A nanobody against a Methylobacter replication protein O domain

The surface this nanobody covers is made of helices, neighboring strands and loops, and mixes hydrophobic side chains with charged ones. It belongs to a Methylobacter protein containing a bacteriophage lambda replication protein O N-terminal domain, and the sequence shown may be only one domain of that protein.

Target: MAKLKFKVSGGVIVQPLSMIDSLAYKHLSAKSVKLMSLMQRHWREDKAIDYGITQTTRSMKCSRSTASALFTELMELGFIALVDEADFYANKARSWRLTFRPFLNQEPTHEWKSWAPKN

Starting nanobody: EVQLVESGGGLVQPGGSLRLSCVGSGRGADFAAMGWYRQAPGQEPEFLARIFRSGNEYYADSVKGRFTISRDLAKSTVYLQMDYLKPEDTAVYYCNAIGRDDPRQAWGQGTQVTVSS

Structure prediction before any mutation:
């Protein structure tokens, strides 16, 4: 906690510079980067992120199809992953982990490191 | 409503190959991604592979190099080519799809794959 050199209210999000410099991050759309920041404020090591489509349409003033596409982009480029509750019989509301942060005693998986554009 | 139908399962000897297919139909069958999971009796479901509309592919480490996912976008179909099959690959294989404009996941009913000498 001695790393901050200034007083902040409400906390911070922390992003690795290696992630910011990555090919995957540089290919993210601006709206996806904003959505990822909104999701990061809800990160907890012990809890999946329930930031959903409806909340995204409100916070980003976009259609549901646009919001859905932004989540798909973040997942495809390797920044978020589905947290399945292991129920094959029902479609459940999606919840997410950040792949660059710890989750449920697991180290970050960093799928964004292996992403490359398909030609 | 979207329906996913798997096919291509069966009995195969160790070292053999199978090709699974999954056809999506109905309203909303224009998927953002399709993929495969499997479940053996008494075990947790296991993610195997996913292919996105862009063509990007992801594989679980347990099957990387042996399984290949592919798709035919015009037919809303995803395939799983499974090579060098082992007895531990015995499971029910499930197709999965993520809707393009509908964020819910869709699941098939499963196809049995049995690897036995």

All structures and outcomes here come from computation, and no affinity has been measured. Numbering runs sequentially along each chain, without an antibody scheme. Each variant is made from, and compared with, the best design so far, called the parent. Replacements are always in the binder, mostly in its CDR loops.

1. P103F replaces a CDR3 proline whose contacts are unknown, because the starting design cannot be placed reliably on the target. The variant is predicted to bind far more tightly and becomes the parent. The new ring nestles among target I53, S68, F71, T72, M75, R94 and W96. It probably anchors the loop in this largely hydrophobic pocket, though removing proline may also free the backbone.

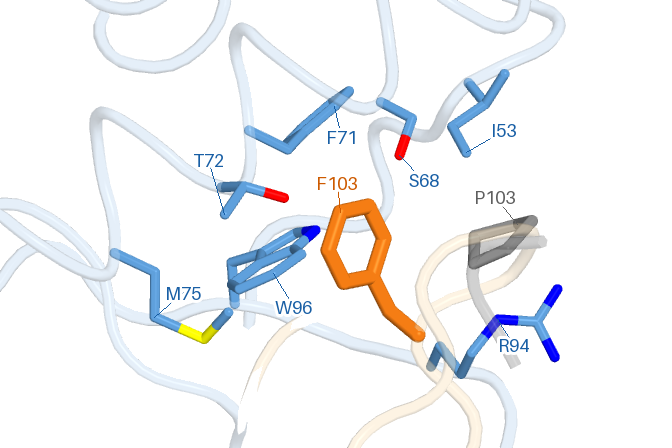
P103F is shown with target I53, F71, M75 and W96, with the old side chain gray, the new one orange and target residues blue. The close-ups each come from a single predicted structure, whose polar contacts are dashed; a bond that most other predictions lack is treated as absent in the text.

2. N56D alters a CDR2 asparagine that rests against target E76. Predicted binding is much weaker, so N56 stays. The nanobody adopts a different pose, in which D56 only grazes target A81 and L82. Repulsion between the new carboxylate and E76 is a likely cause.

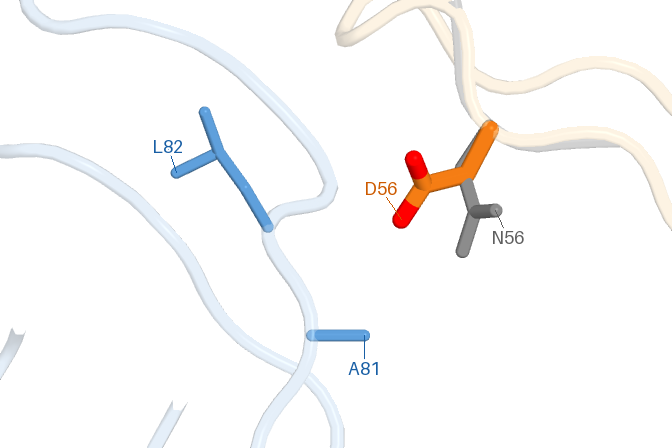
N56D is shown with target A81 and L82, the old binder laid onto the new pose.

3. A32I in CDR1 comes with D101S in CDR3. In the parent, A32 brushes target T72, and D101 brushes target I53 and R64. The calculation finds little difference, and neither is kept. I32 presses against target T72 and M75, but binder I98 loses M75, so one hydrophobic contact may simply displace another. S101 stays peripheral, near target I53 and S68.

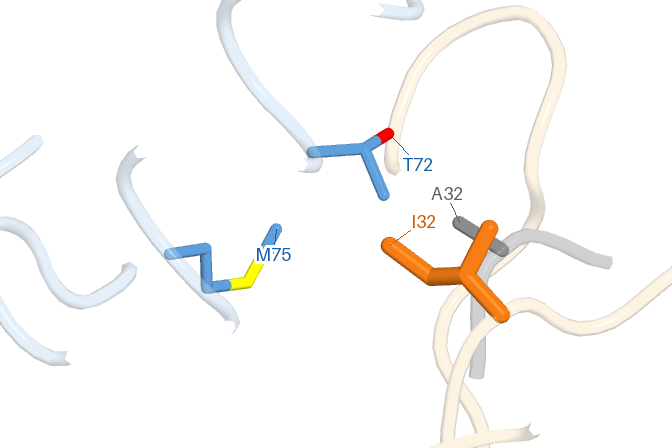
A32I is shown with target T72 and M75.

4. Q105R changes a CDR3 glutamine lying against target L82 and E85. Predicted binding is essentially unchanged, and the parent stands. The arginine keeps L82 and forms a salt bridge with target D84. Such an ion pair may gain little over leaving both charges in water.

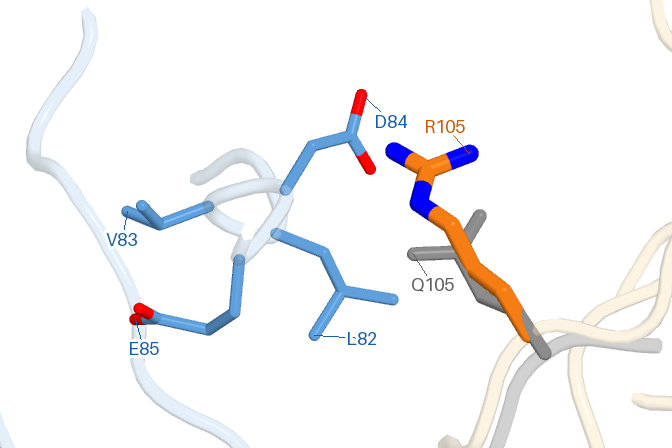
Q105R is shown with target L82, V83, D84 and E85.

5. A32V is paired with Y58R in CDR2. A32 has only slight contact with target T72, while Y58 leans on target E76 and hydrogen-bonds to its backbone. This variant is expected to be a stronger binder, and both replacements carry forward. V32 fits against T72. R58 hydrogen-bonds to the backbone of target M75 and E76 and forms a salt bridge with target E111, while binder P45 meets target F88. Arginine seems well suited to this acidic patch, but either replacement could supply the gain.

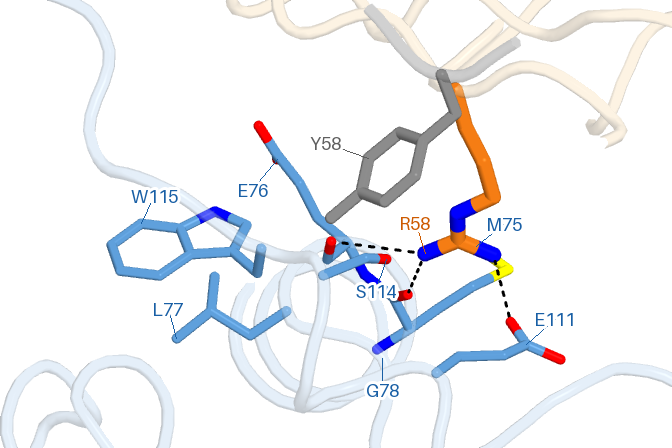
Y58R is shown with target M75, E76, E111 and S114.

6. F52Y in CDR2 accompanies R104Y in CDR3. F52 covers target M75 and E76, and R104 skims target N91 and K92. The calculation has no real preference, so both are dropped. Y52 retains those contacts and hydrogen-bonds to the M75 backbone. Binder R58 gives up that bond and gains others to target S114 and the E111 backbone, which suggests a reshuffling with no net benefit. Y104 remains marginal, beside target N91 and R94.

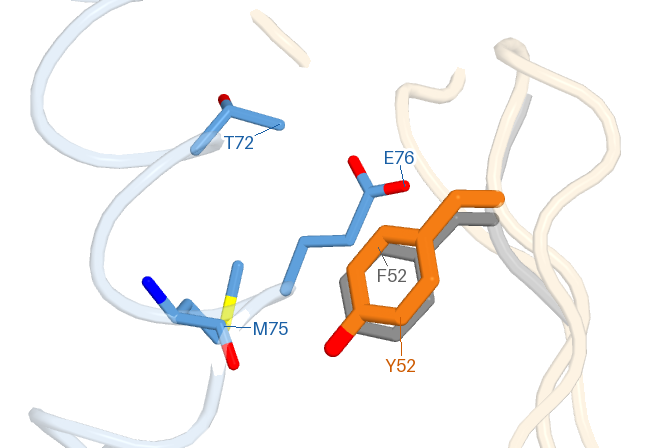
F52Y is shown with target T72, M75 and E76.

7. G55S changes a CDR2 glycine just within reach of target K118, and F103Y adds a hydroxyl to the ring in the target's pocket. The pair is strongly disfavored by the calculation and is discarded. S55 still only grazes K118. Y103 hydrogen-bonds to target S68 and T72 but loses target I53 and R94, while binder Y37 and Q39 reach target F88. The hydroxyl may pull the ring out of position, although G55S could contribute.

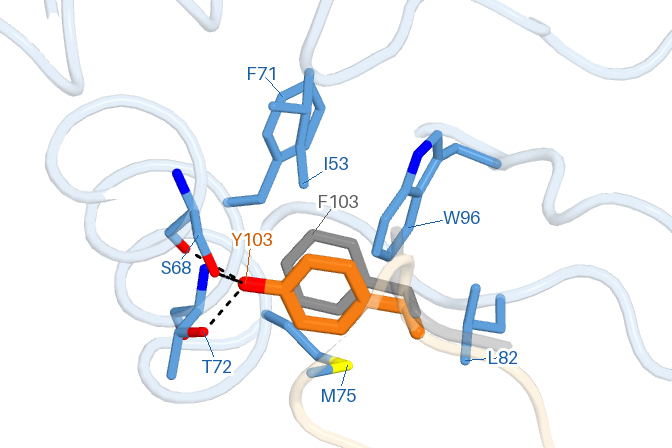
F103Y is shown with target S68, F71, T72, M75 and W96.

8. D102F and F103W alter neighbors in CDR3, where D102 lightly contacts target I53 and R94 and F103 fills the pocket. The variant is predicted to bind far more weakly, and the parent remains. F102 merely brushes R94. W103 loses target F71, M75 and W96 and only skims I53, A93 and R94, so tryptophan may be too bulky. A new salt bridge between binder E57 and target K118 does not compensate.

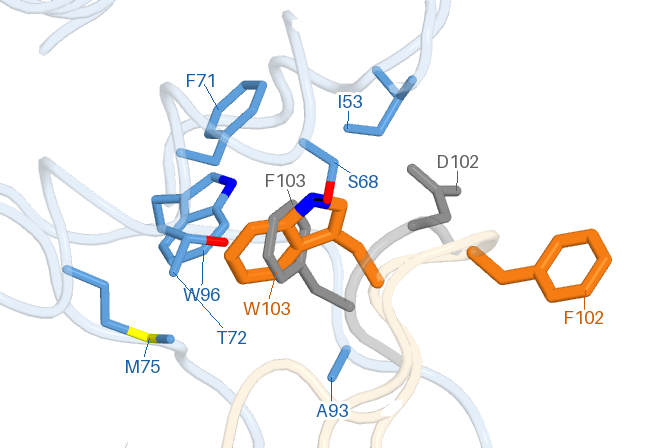
F103W and D102F are shown with target I53, F71, M75, A93 and W96.

9. N56K is combined with D102E. N56 hydrogen-bonds to target E76, and D102 sits at the edge of target I53 and R94. Predicted binding is much weaker, and neither is retained. K56 lies against target E76 and W115 without the hydrogen bond, and binder R58 loses its bond to the target M75 backbone. E102 contacts I53 and forms salt bridges with target R64 and R94. The lost hydrogen bonds may matter, but these contacts do not readily explain so large a drop.

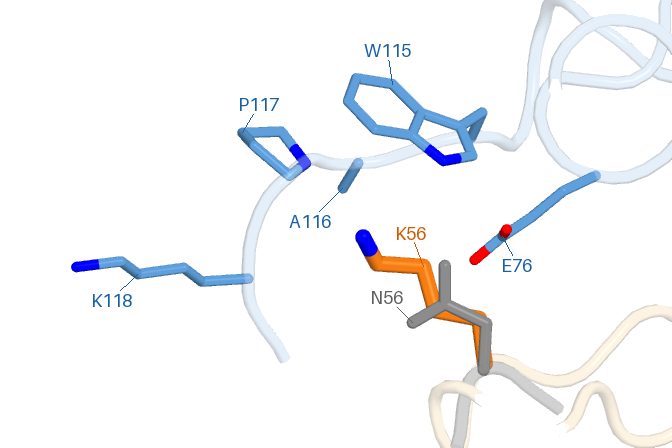
N56K is shown with target E76, W115 and K118.

10. R50N changes a CDR2 residue with no consistent target contact, and R100K a CDR3 residue whose backbone hydrogen-bonds to target S68. The calculation disfavors the variant, so both arginines stay. N50 also makes no lasting contact and K100 keeps the backbone bond, but binder N56 loses its hydrogen bond to target E76. The effect may be indirect, perhaps through the shape of CDR2.

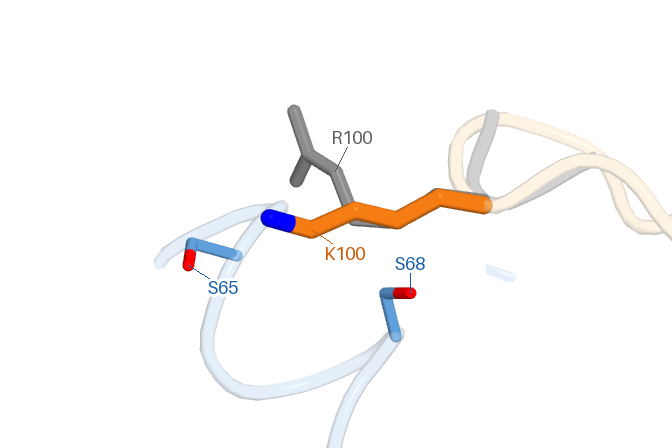
R100K is shown with target S65 and S68.

11. N56Y replaces the asparagine bonded to target E76, and D101E lengthens a side chain that just reaches target R64. This variant is predicted to bind more tightly and becomes the parent. Y56 lies against target E76 and W115, while E101 only brushes target I53 and R64. Binder R58 trades its bond to the target M75 backbone for bonds to target S114 and the E111 backbone. A broad, uncharged ring plausibly suits this spot, though the two replacements are not tested separately.

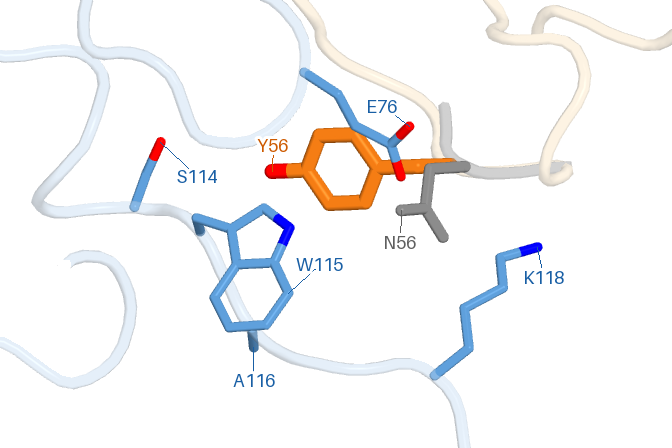
N56Y is shown with target E76, S114, W115 and K118.

12. I98P and F103W both fall in CDR3, where I98 rests on target M75 and L82 and F103 occupies the pocket. The variant is expected to be a far weaker binder and is set aside. No reliable pose emerges, so there are no new contacts to read. Proline may distort the loop, and tryptophan may again fit poorly.

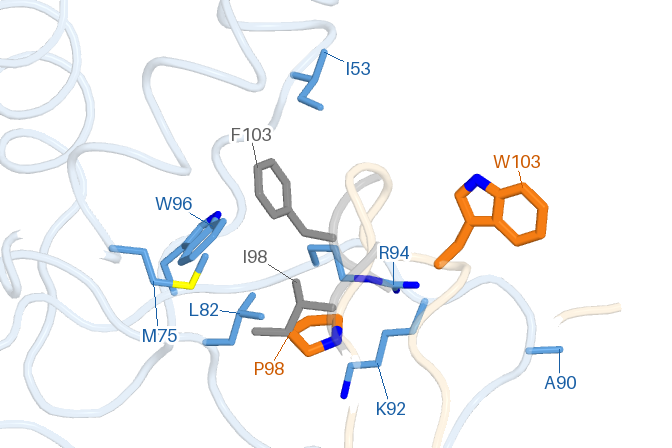
F103W and I98P are shown with target I53, M75, L82 and W96, the variant laid onto the earlier design's pose.

13. E57Q neutralizes a CDR2 residue in slight contact with target K118, and F103K puts a charge in place of the pocket ring. The calculation strongly disfavors the pair, leaving the parent in place. This nanobody cannot be positioned with confidence either. Burying lysine among hydrophobic residues, next to target R94, is the likelier problem, though E57Q is not tested alone.

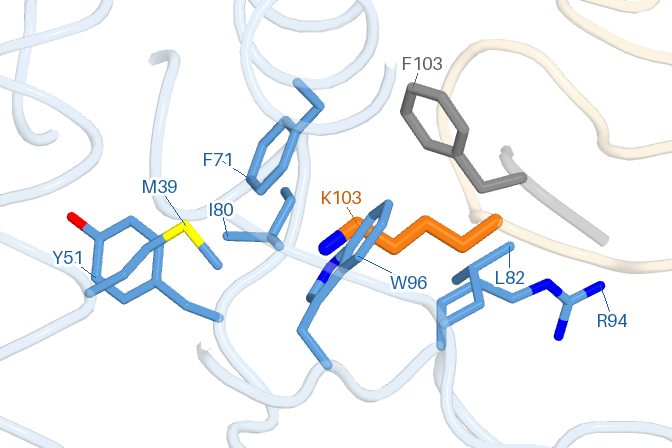
F103K is shown with target F71, L82, R94 and W96, the variant laid onto the earlier design's pose.

14. F52L and Y56F trim two CDR2 rings, the first on target M75 and E76, the second on target E76 and W115. Predicted binding is far weaker, and both are dropped. The pose shifts, leaving L52 on M75 alone and F56 on target E111. Binder V32 picks up M75, but binder R58 loses its hydrogen bonds to target E76, E111 and S114. The original side chains probably help hold CDR2 in register, and either change could upset that.

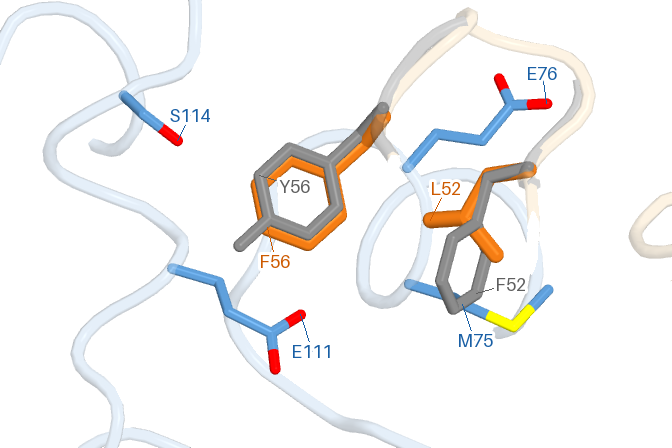
Y56F and F52L are shown with target M75, E76, E111 and S114, the old binder laid onto the new pose.

15. G55N gives a side chain to the glycine that grazes target K118. Predicted binding is about the same, and G55 stays. N55 makes no persistent target contact. This position therefore seems tolerant, which points toward F103Y as the main trouble in variant 7.

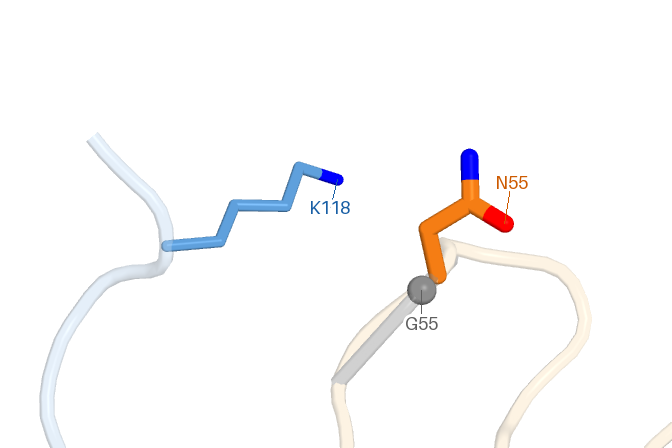
G55N is shown with target K118.

16. Y56D and F103T replace the ring lying on target E76 and W115 and the ring in the pocket. The variant is expected to be a much weaker binder and is not kept. D56 contacts target K118 but sits close to the like-charged E76, and binder R58 loses its bonds to target S114 and the E111 backbone. T103 only skims target N91, K92 and A93. CDR3 finds other contacts, including a salt bridge from binder E101 to target R64, but these apparently cannot offset repulsion and a vacated pocket.

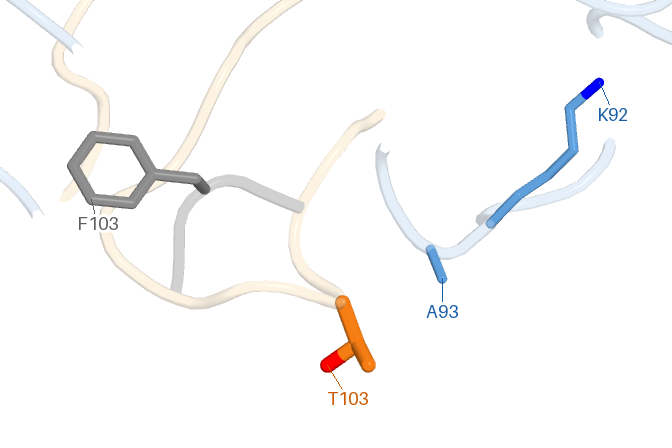
F103T is shown with target K92 and A93, the old binder laid onto the new pose.

The best design overall is variant 11, which carries A32V, N56Y, Y58R, D101E and P103F. It has a confidently modelled interface and is predicted to bind far more tightly than the start.

Final nanobody: EVQLVESGGGLVQPGGSLRLSCVGSGRGADFVAMGWYRQAPGQEPEFLARIFRSGYERYADSVKGRFTISRDLAKSTVYLQMDYLKPEDTAVYYCNAIGREDFRQAWGQGTQVTVSS

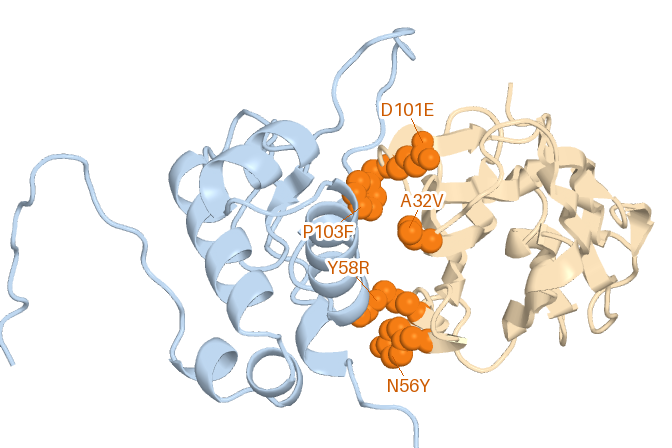
The whole final complex is shown with the target pale blue, the binder pale orange and side chains that differ from the start as orange spheres.

The predictions favor, above all, phenylalanine at binder position 103, in the pocket lined by target I53, F71, M75 and W96. P103F is the only gain traced to a single replacement. Every variant with tyrosine, tryptophan, lysine or threonine there is strongly disfavored, although each carries a second change. Around this anchor, hydrophobic binder residues cover the target: V32 on T72, I98 on M75 and L82, and framework W107 on F88. The backbones of binder R100 and D102 hydrogen-bond to target S68 and R94.

At the patch around target E76, the calculation favors aromatic rings at binder 52 and 56, with tyrosine at 56 reaching target W115. Binder S54 hydrogen-bonds to E76, and arginine at 58 engages target E111, S114 and the E76 backbone. The predictions argue against an acid at 56, against trimming both CDR2 rings, and against changing binder R50 and R100 together. Extra salt bridges from binder 57, 101, 102 or 105 bring no predicted gain in the variants that form them, and none makes up for an empty pocket.